Reshaping an antibody Fv against a death domain-containing protein

The target is a death domain-containing protein, possibly just one domain of it, and the binder is an antibody Fv.

Target sequence: MPTVLRSGPYRFYFYSHEPNEPSHVHVDRDEDSAKYWLQPMSLARNLGFRGHELREIERIIGDNQQELLEAWNGRFGN

Starting heavy and light variable domains: VH: QVQLVESGGGLVQPGGSLRLSCAASGLTISKYDMNWVRQAPGKGLEWVSVISFSGNTFYADSVKGRFTISRHNSKNTLYLEMNSLRPEDTAVYYCARDMEGPGLAMDVWGQGTTVTVSS VL: DIQLTQSPSSLSASVGDRVTITCQASQDIHDDLNWYQQKPGKAPKLLIYDASTLQTGVPSRFSASGSGTDFTFTISSLQPEDIATYYCQHLELGVERYWTFGGGTKVEIK

Structure prediction before any mutation:
Amino acid sequence: MPTVLRSGPYRFYFYSHEPNEPSHVHVDRDEDSAKYWLQPMSLARNLGFRGHELREIERIIGDNQQELLEAWNGRFGN
Amino acid sequence: QVQLVESGGGLVQPGGSLRLSCAASGLTISKYDMNWVRQAPGKGLEWVSVISFSGNTFYADSVKGRFTISRHNSKNTLYLEMNSLRPEDTAVYYCARDMEGPGLAMDVWGQGTTVTVSS
Amino acid sequence: DIQLTQSPSSLSASVGDRVTITCQASQDIHDDLNWYQQKPGKAPKLLIYDASTLQTGVPSRFSASGSGTDFTFTISSLQPEDIATYYCQHLELGVERYWTFGGGTKVEIK
């Protein structure tokens, strides 16, 4: 699962078996993980992250949304 | 300084509509999650709706399908469009900003605008 | 859905008294609980966030503690200007986002 972004304690990556879904990113820290849709940004699934961590993750995704979309399109195409 | 000012409240008959406004100064509302919270006469606080900084909207079950939260970023104004109003929607309506940073709290509140729904 | 139960619903105390208010969550919310003060005719004001952190400018006589499901808010020495209703509150940022308030505690001076 190649990393597409690291910010603070969070690792962002694409899961290779999800090419037919709308654009999204996975994020983990230790045992916690979540999935976010990118257009528009919204939480799809949360496993263990606290509310303040989700707020931090959302700001990181918002600040990097264009880069994440470009990386998604580069790996999975249109 | 940072300030939120609500307006647009008034007396309306059941089944009617109103649009509330929340004008912001000293902050850019599009950078924050922005809420509407209401308080019926003599009652506690009840959360109504939020628009996230990314534009996602969420509603309390009691208002889903009847109320629409929105914002106009260049006017720096939050809105609540209320349709199919009922007597139980009678309340003071506050707009509130979620705090910046890791906290999960509303740190800036307006003074409220009163909506009365009665025959 | 998470429910917050506040106790007591009202209380009367003398100036200088220690006042304690409790809030119980229906499930584990860690330290994601906030406390607000609402004076009569005024908007709510944030006092404490993340269970125990004082908001800037809040007097040190206000404090709070707790985690999980049981939370406590304390005024160490009640002052006349502390006449207000106090609310606990939780925000859920999961797939569904919602704010839940406790029922409030009205504090009066004897």

The site comprises helical residues G51, H52, L54, R55, E58 and R59, strand residues S42, L43, A44 and R45, and loop residues M41 and R50. Target residues appear without a prefix, while antibody residues carry H: for the heavy chain or L: for the light chain. Numbering is sequential along each chain.

Every structure here is computed, and every verdict on binding comes from prediction rather than measurement. Each mutant is made from, and compared with, the working design, meaning the best so far, which at first is the starting Fv.

1. With H:G101Y, L:L93I and L:V95D installed, the Fv is predicted to be a far inferior binder. Beforehand, H:G101 has no steady target contact, L:L93 lies against G51 and R55, and L:V95 rests on L43. The mutant yields no reliable bound structure. A charge beside the nonpolar L43 could be costly, as could a bulky ring in place of glycine, but the three effects cannot be separated.

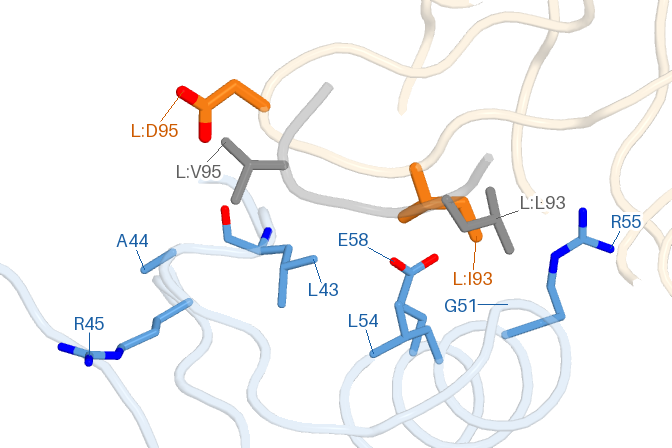
L:L93I and L:V95D near L43, G51, L54 and R55, with old side chains gray, new ones orange and target residues blue, as in all close-ups. Only one of the repeated predictions is pictured each time, with dashes for its possible hydrogen bonds; the description keeps to bonds found in a majority of the models.

2. H:D33Y against the working design is a tie in predicted binding. The CDR-H1 aspartate forms a salt bridge with R55, whereas tyrosine leans on R55 and hydrogen-bonds to E58. H:D98 also loses its bridge to R55, but H:F53 gains contact with that arginine, and H:M99 and H:G101 gain backbone hydrogen bonds to it. The new interactions appear to offset the lost ones, and the aspartate stays.

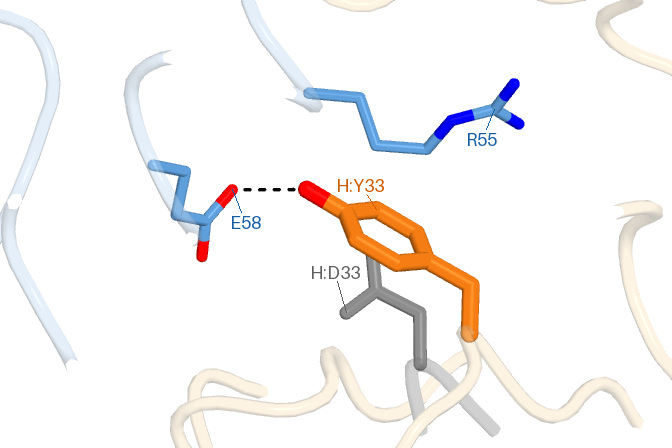
H:D33Y with target residues R55 and E58.

3. The mutant carrying H:P102S, L:H30Y and L:R97W registers a steep fall in predicted affinity. In the working design, H:P102 only grazes H52, L:H30 lies against R50, and L:R97 pairs with the acidic E58. Loop rigidity, ring size and charge all change at once, and with no dependable model of the complex, none can be singled out.

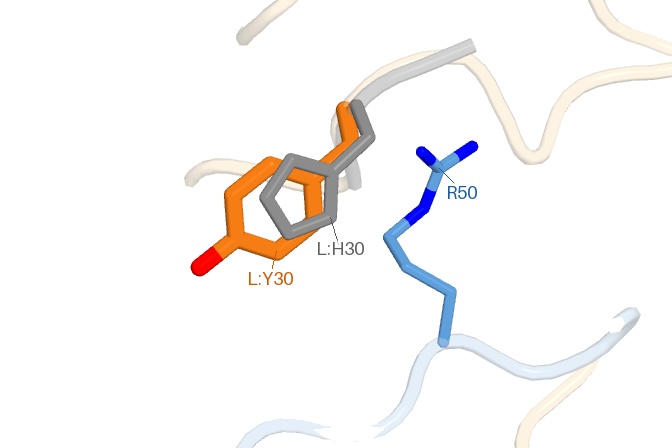
L:H30Y beside R50, with the mutant overlaid on the working design's pose.

4. With L:L93I alone, the Fv is expected to be a superior binder. Leucine at this CDR-L3 position touches G51 and R55; isoleucine keeps those contacts and also reaches L54. Branching closer to the backbone seems to fit this patch of helix better. The result also suggests that the loss in mutant 1 involves the other substitutions. L:L93I enters the working design.

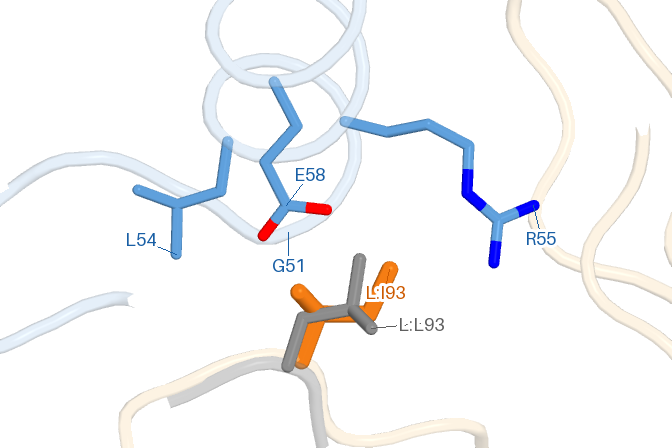
L:L93I with G51, L54, R55 and E58.

5. Comparing L:I93H with the working design gives a draw in modelled binding. Histidine covers G51, L54 and R55, as isoleucine does, and adds a hydrogen bond to E58. That bond may only repay the cost of taking a polar ring out of water. Reaching L54, which both residues do, plausibly matters more than being strictly nonpolar. Isoleucine is retained.

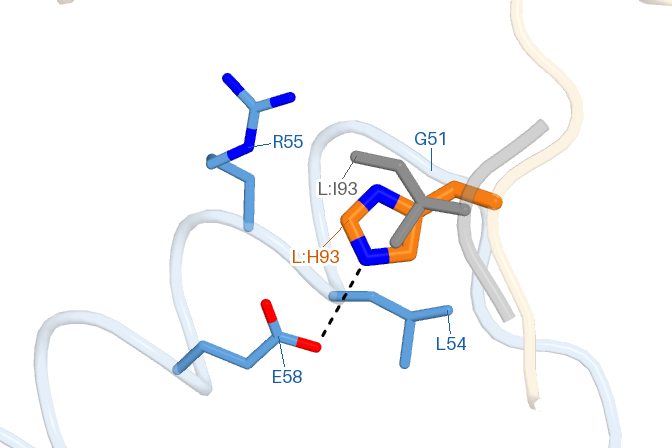
L:I93H with G51, L54, R55 and E58.

6. The combination of H:E100K, H:P102R and H:G103P in CDR-H3 moves predicted affinity up. H:E100 has no stable contact, while lysine lies against R59. H:P102 merely brushes H52, while arginine packs against it and forms a hydrogen bond. H:G103 scarcely meets R55, while proline engages it through a backbone hydrogen bond. The gain comes despite H:K100 sitting near the like charge of R59, and H:R102 near that of R50. Closer contact may outweigh the repulsion, though no single substitution can take the credit. All three join the working design.

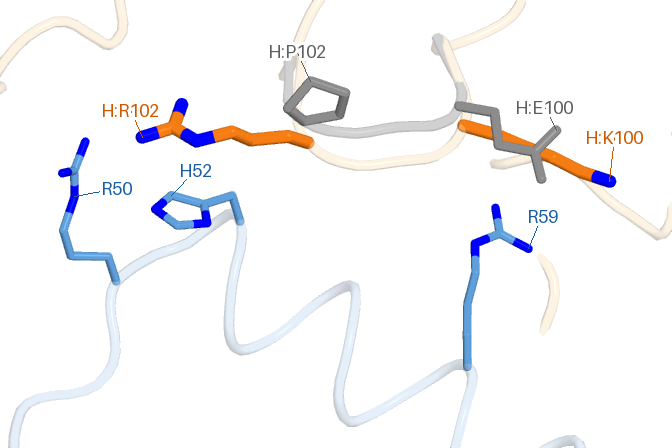
H:P102R and H:E100K with R50, H52 and R59.

7. Once H:F53N is introduced, the Fv is predicted to be a much poorer binder. The CDR-H2 phenylalanine spreads across M41, E58 and R59, and the mutant has no credible docked structure. Even charged residues offer nonpolar stems for a ring to rest on, and the small, polar asparagine probably cannot cover that surface.

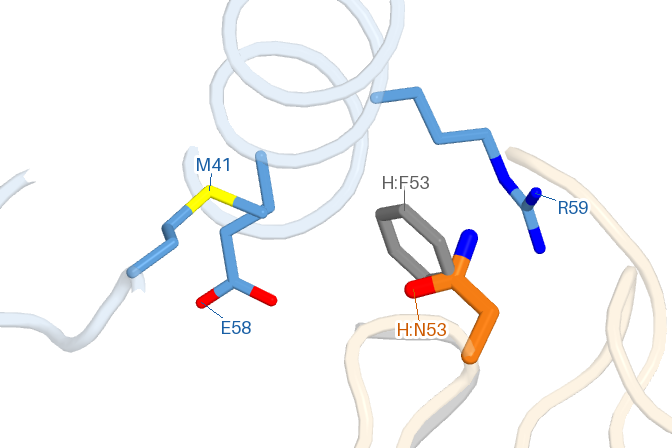
H:F53N with M41, E58 and R59, overlaid on the working design's pose.

8. Between L:D31P and the working design, predicted binding heavily favors the working design. L:D31 in CDR-L1 forms a salt bridge with R50, and the proline mutant cannot be placed with confidence. Proline removes the negative charge and also restricts the backbone, so either effect could be responsible.

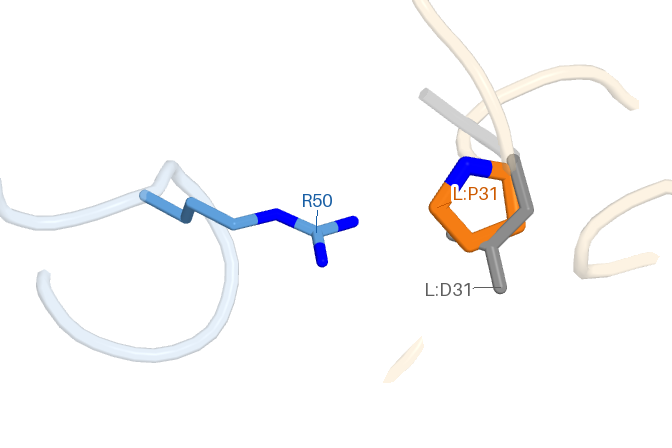
L:D31P beside R50, overlaid on the working design's pose.

9. H:L104F sends computed affinity sharply down. The CDR-H3 leucine sits against G51 and H52, and no trustworthy binding mode emerges with phenylalanine. Because G51 has no side chain, a partner can come close to the helix backbone here. Leucine's shape seems to suit that snug spot in a way that a larger, rigid ring does not.

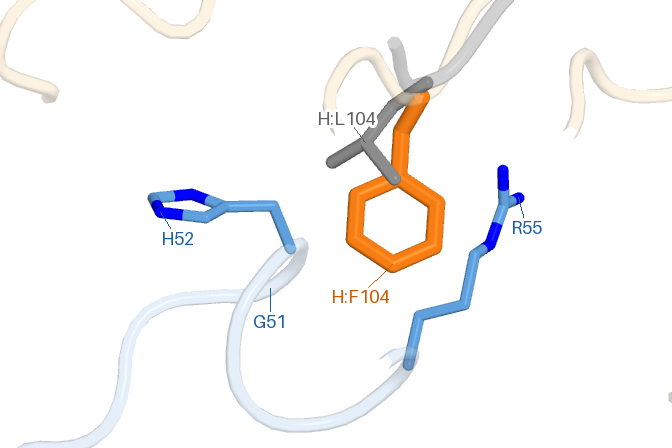
H:L104F with G51, H52 and R55.

10. With L:D32K in place, the Fv is expected to be a markedly worse binder. Like its neighbor L:D31, L:D32 makes a salt bridge with R50. The mutant's position on the target is uncertain, but reversing the charge would turn attraction into repulsion. Together with mutant 8, this suggests that R50 needs its acidic partners.

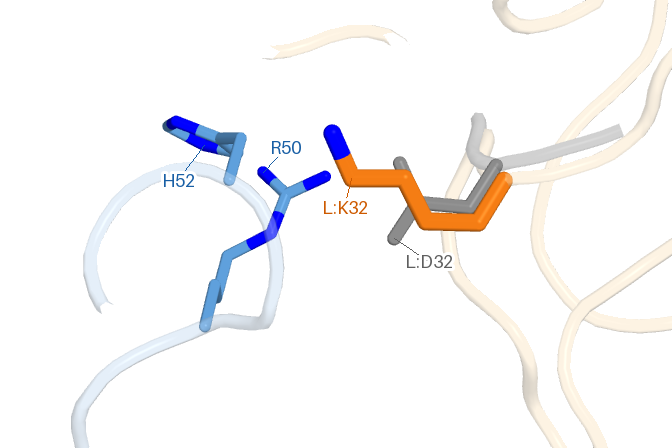
L:D32K with R50 and H52, overlaid on the working design's pose.

11. H:S54V and the working design finish level in predicted binding. The CDR-H2 serine has only a glancing contact with M41, whereas valine packs against it. The pairing of nonpolar side chains is chemically sensible, but it evidently adds too little to register, and serine stays.

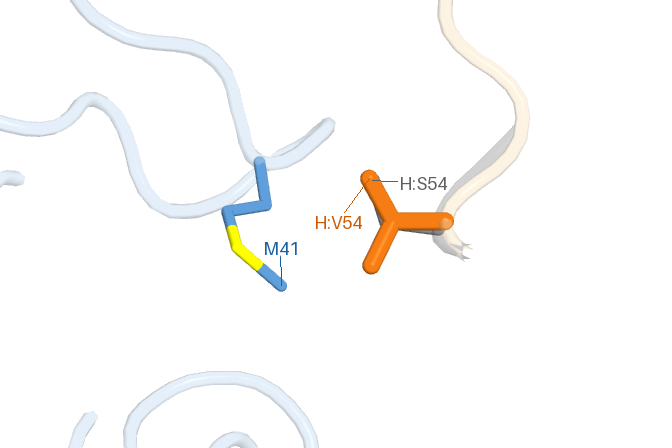
H:S54V beside M41.

12. The mutant combining H:R102S, L:H30Y and L:I93L shows a large drop in predicted affinity. It replaces the arginine that packs against and hydrogen-bonds to H52, alters the ring lying on R50, and restores the leucine that earlier falls short of L54. No convincing complex is obtained. L:H30Y and serine at H:102 also occur in mutant 3, which makes both suspect, but neither is tested alone.

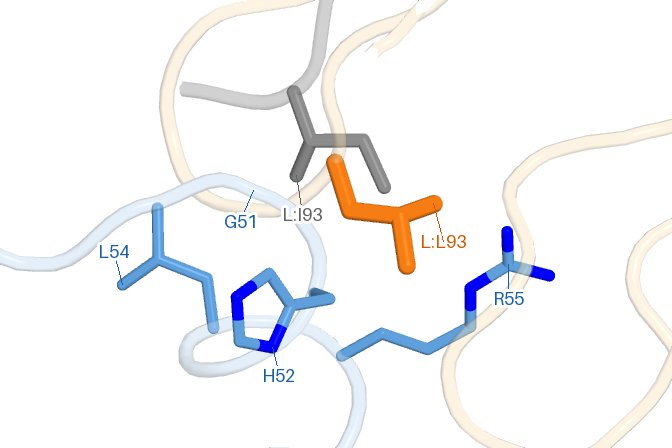
L:I93L with G51, H52, L54 and R55, overlaid on the working design's pose.

13. Given H:R102G, H:L104D and L:G94S, the Fv is modelled as a far weaker binder. In the working design, H:R102 engages H52, H:L104 covers G51 and H52, and L:G94 lightly touches L43 and L54. The mutant has no well-defined pose. Removing one side chain from H52 and putting a charge in the leucine's place could undo this patch, although L:G94S may also contribute.

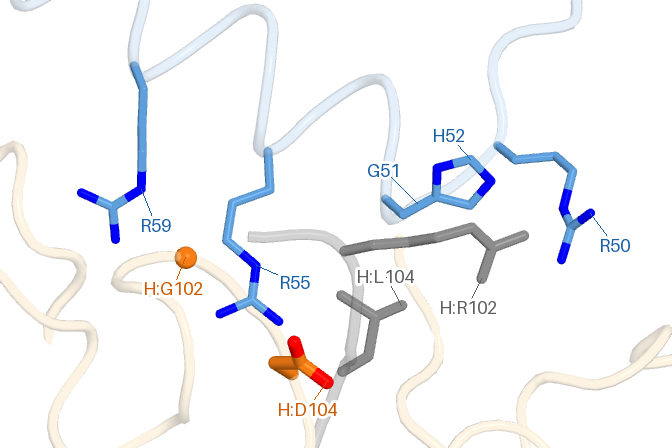
H:L104D and H:R102G with R50, G51, H52, R55 and R59, overlaid on the working design's pose.

14. L:H30K against the working design leaves the working design far ahead in predicted binding. Histidine offers R50 a compact, mostly neutral ring, and the lysine mutant gives no reliable structure to compare. Lysine probably loses that fit while bringing a positive charge toward the arginine. The tolerance of like charges in mutant 6 does not appear to extend here.

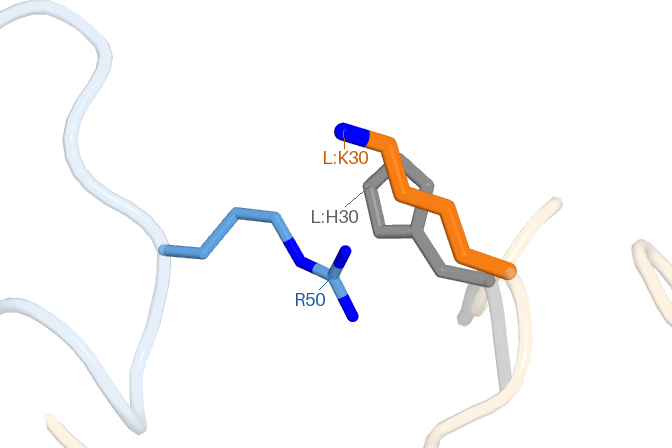
L:H30K beside R50, overlaid on the working design's pose.

15. H:N56M registers a rise in predicted affinity. The CDR-H2 asparagine hydrogen-bonds to the backbone of M41, whereas methionine lies along M41, S42 and E58. Elsewhere, H:R102 loses its hydrogen bond to H52. Broader packing by a flexible, nonpolar side chain seems to be worth more than the polar contacts given up. H:N56M is carried into the working design.

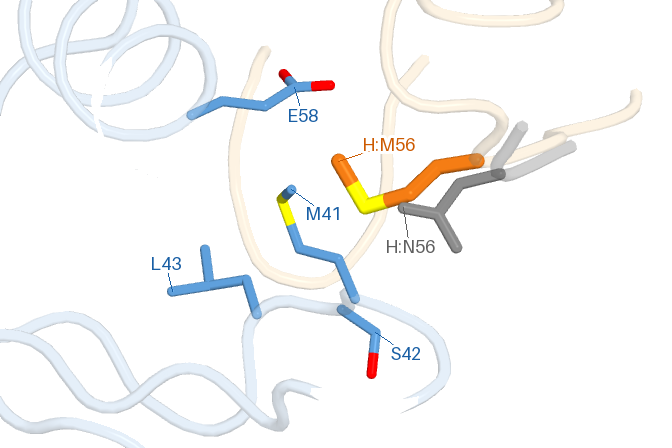
H:N56M with M41, S42, L43 and E58.

16. With H:Y32N installed, the Fv is predicted to be an equivalent binder. Neither tyrosine nor asparagine at this CDR-H1 position makes a lasting target contact. H:F53 picks up a contact with G62, without evident benefit. A position that does not engage the target plausibly has little to gain or lose, and tyrosine is kept.

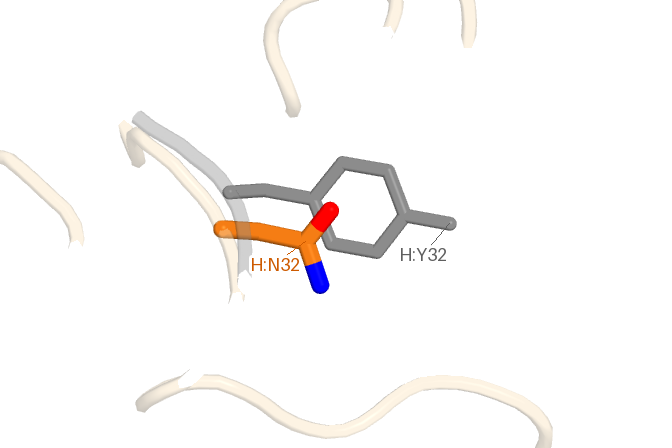
H:Y32N, with no target residue close enough to be drawn.

17. L:R97W versus the working design is a tie in computed binding. The CDR-L3 arginine forms a salt bridge with E58, which tryptophan hardly reaches. Meanwhile, H:R102 regains its hydrogen bond to H52, H:L104 shifts its packing from H52 to R55, and H:G101 loses a backbone hydrogen bond to R55. The bridge thus looks dispensable in this setting. That points toward the other substitutions in mutant 3, though the background differs. Arginine remains.

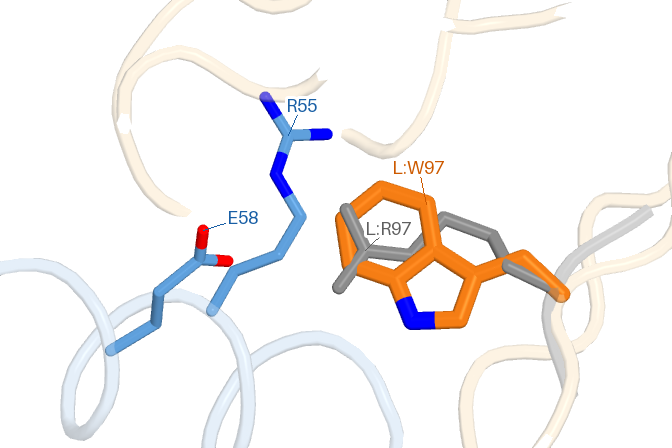
L:R97W with R55 and E58.

18. The mutant bearing H:S54E, H:L104F and L:G94I falls steeply in predicted affinity and cannot be docked convincingly. In the working design, H:S54 now touches M41 and E58 and hydrogen-bonds to the latter, so glutamate would bring like charges together. H:L104 covers G51 and H52, and L:G94 skims L43 and L54, where isoleucine might crowd. Since H:L104F alone causes a large predicted loss in mutant 9, it could account for this result without the other two.

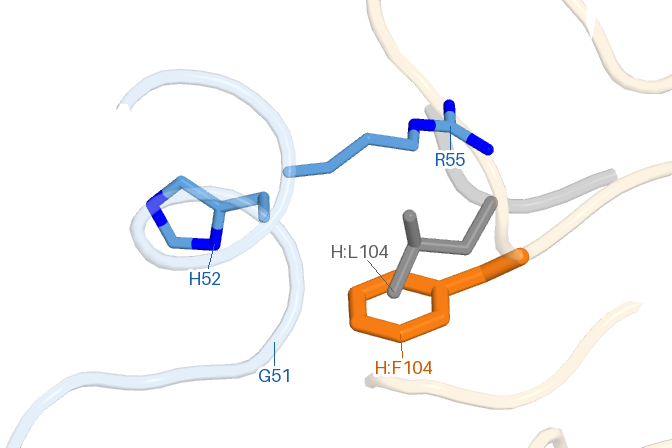
H:L104F with G51, H52 and R55, overlaid on the working design's pose.

The best design overall is mutant 15, which carries L:L93I, H:E100K, H:P102R, H:G103P and H:N56M. It is predicted to bind far better than the starting Fv, although confidence in its modelled interface is only moderate.

Final sequences: VH: QVQLVESGGGLVQPGGSLRLSCAASGLTISKYDMNWVRQAPGKGLEWVSVISFSGMTFYADSVKGRFTISRHNSKNTLYLEMNSLRPEDTAVYYCARDMKGRPLAMDVWGQGTTVTVSS VL: DIQLTQSPSSLSASVGDRVTITCQASQDIHDDLNWYQQKPGKAPKLLIYDASTLQTGVPSRFSASGSGTDFTFTISSLQPEDIATYYCQHLEIGVERYWTFGGGTKVEIK

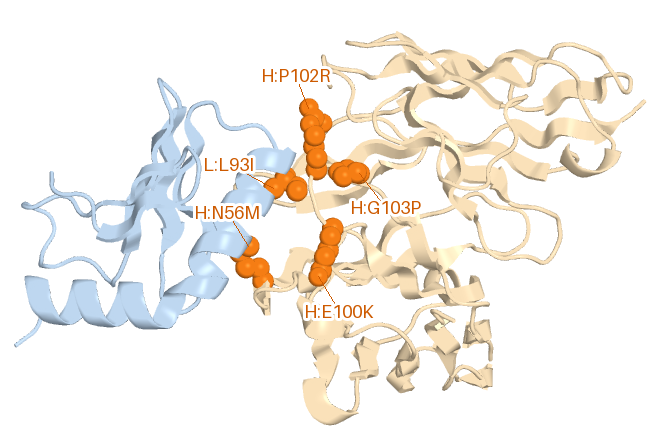
The whole final complex, with the target pale blue, the binder pale orange and side chains that differ from the start shown as orange spheres.

The predictions favor a binder that surrounds the target's arginines and packs closely along the helix. R50 is best served by the acidic L:D31 and L:D32 and the ring of L:H30. R55 takes salt bridges from H:D33 and H:D98 and backbone hydrogen bonds from CDR-H3, though tyrosine at H:33 offers an even trade. H:K100, H:R102 and H:P103 are favored as a set.

For packing, the predictions favor an aromatic ring at H:53 over R55, E58 and R59, a long nonpolar side chain at H:56 along M41 and S42, leucine at H:104 against G51 and H52, and isoleucine or histidine at L:93 to reach L54. Extra hydrogen bonding to E58 brings no clear gain, and its salt bridge with L:R97 appears replaceable.

The changes to avoid, on these predictions, are lysine at L:30 or L:32, proline at L:31, a small polar residue at H:53 and a bulky ring at H:104.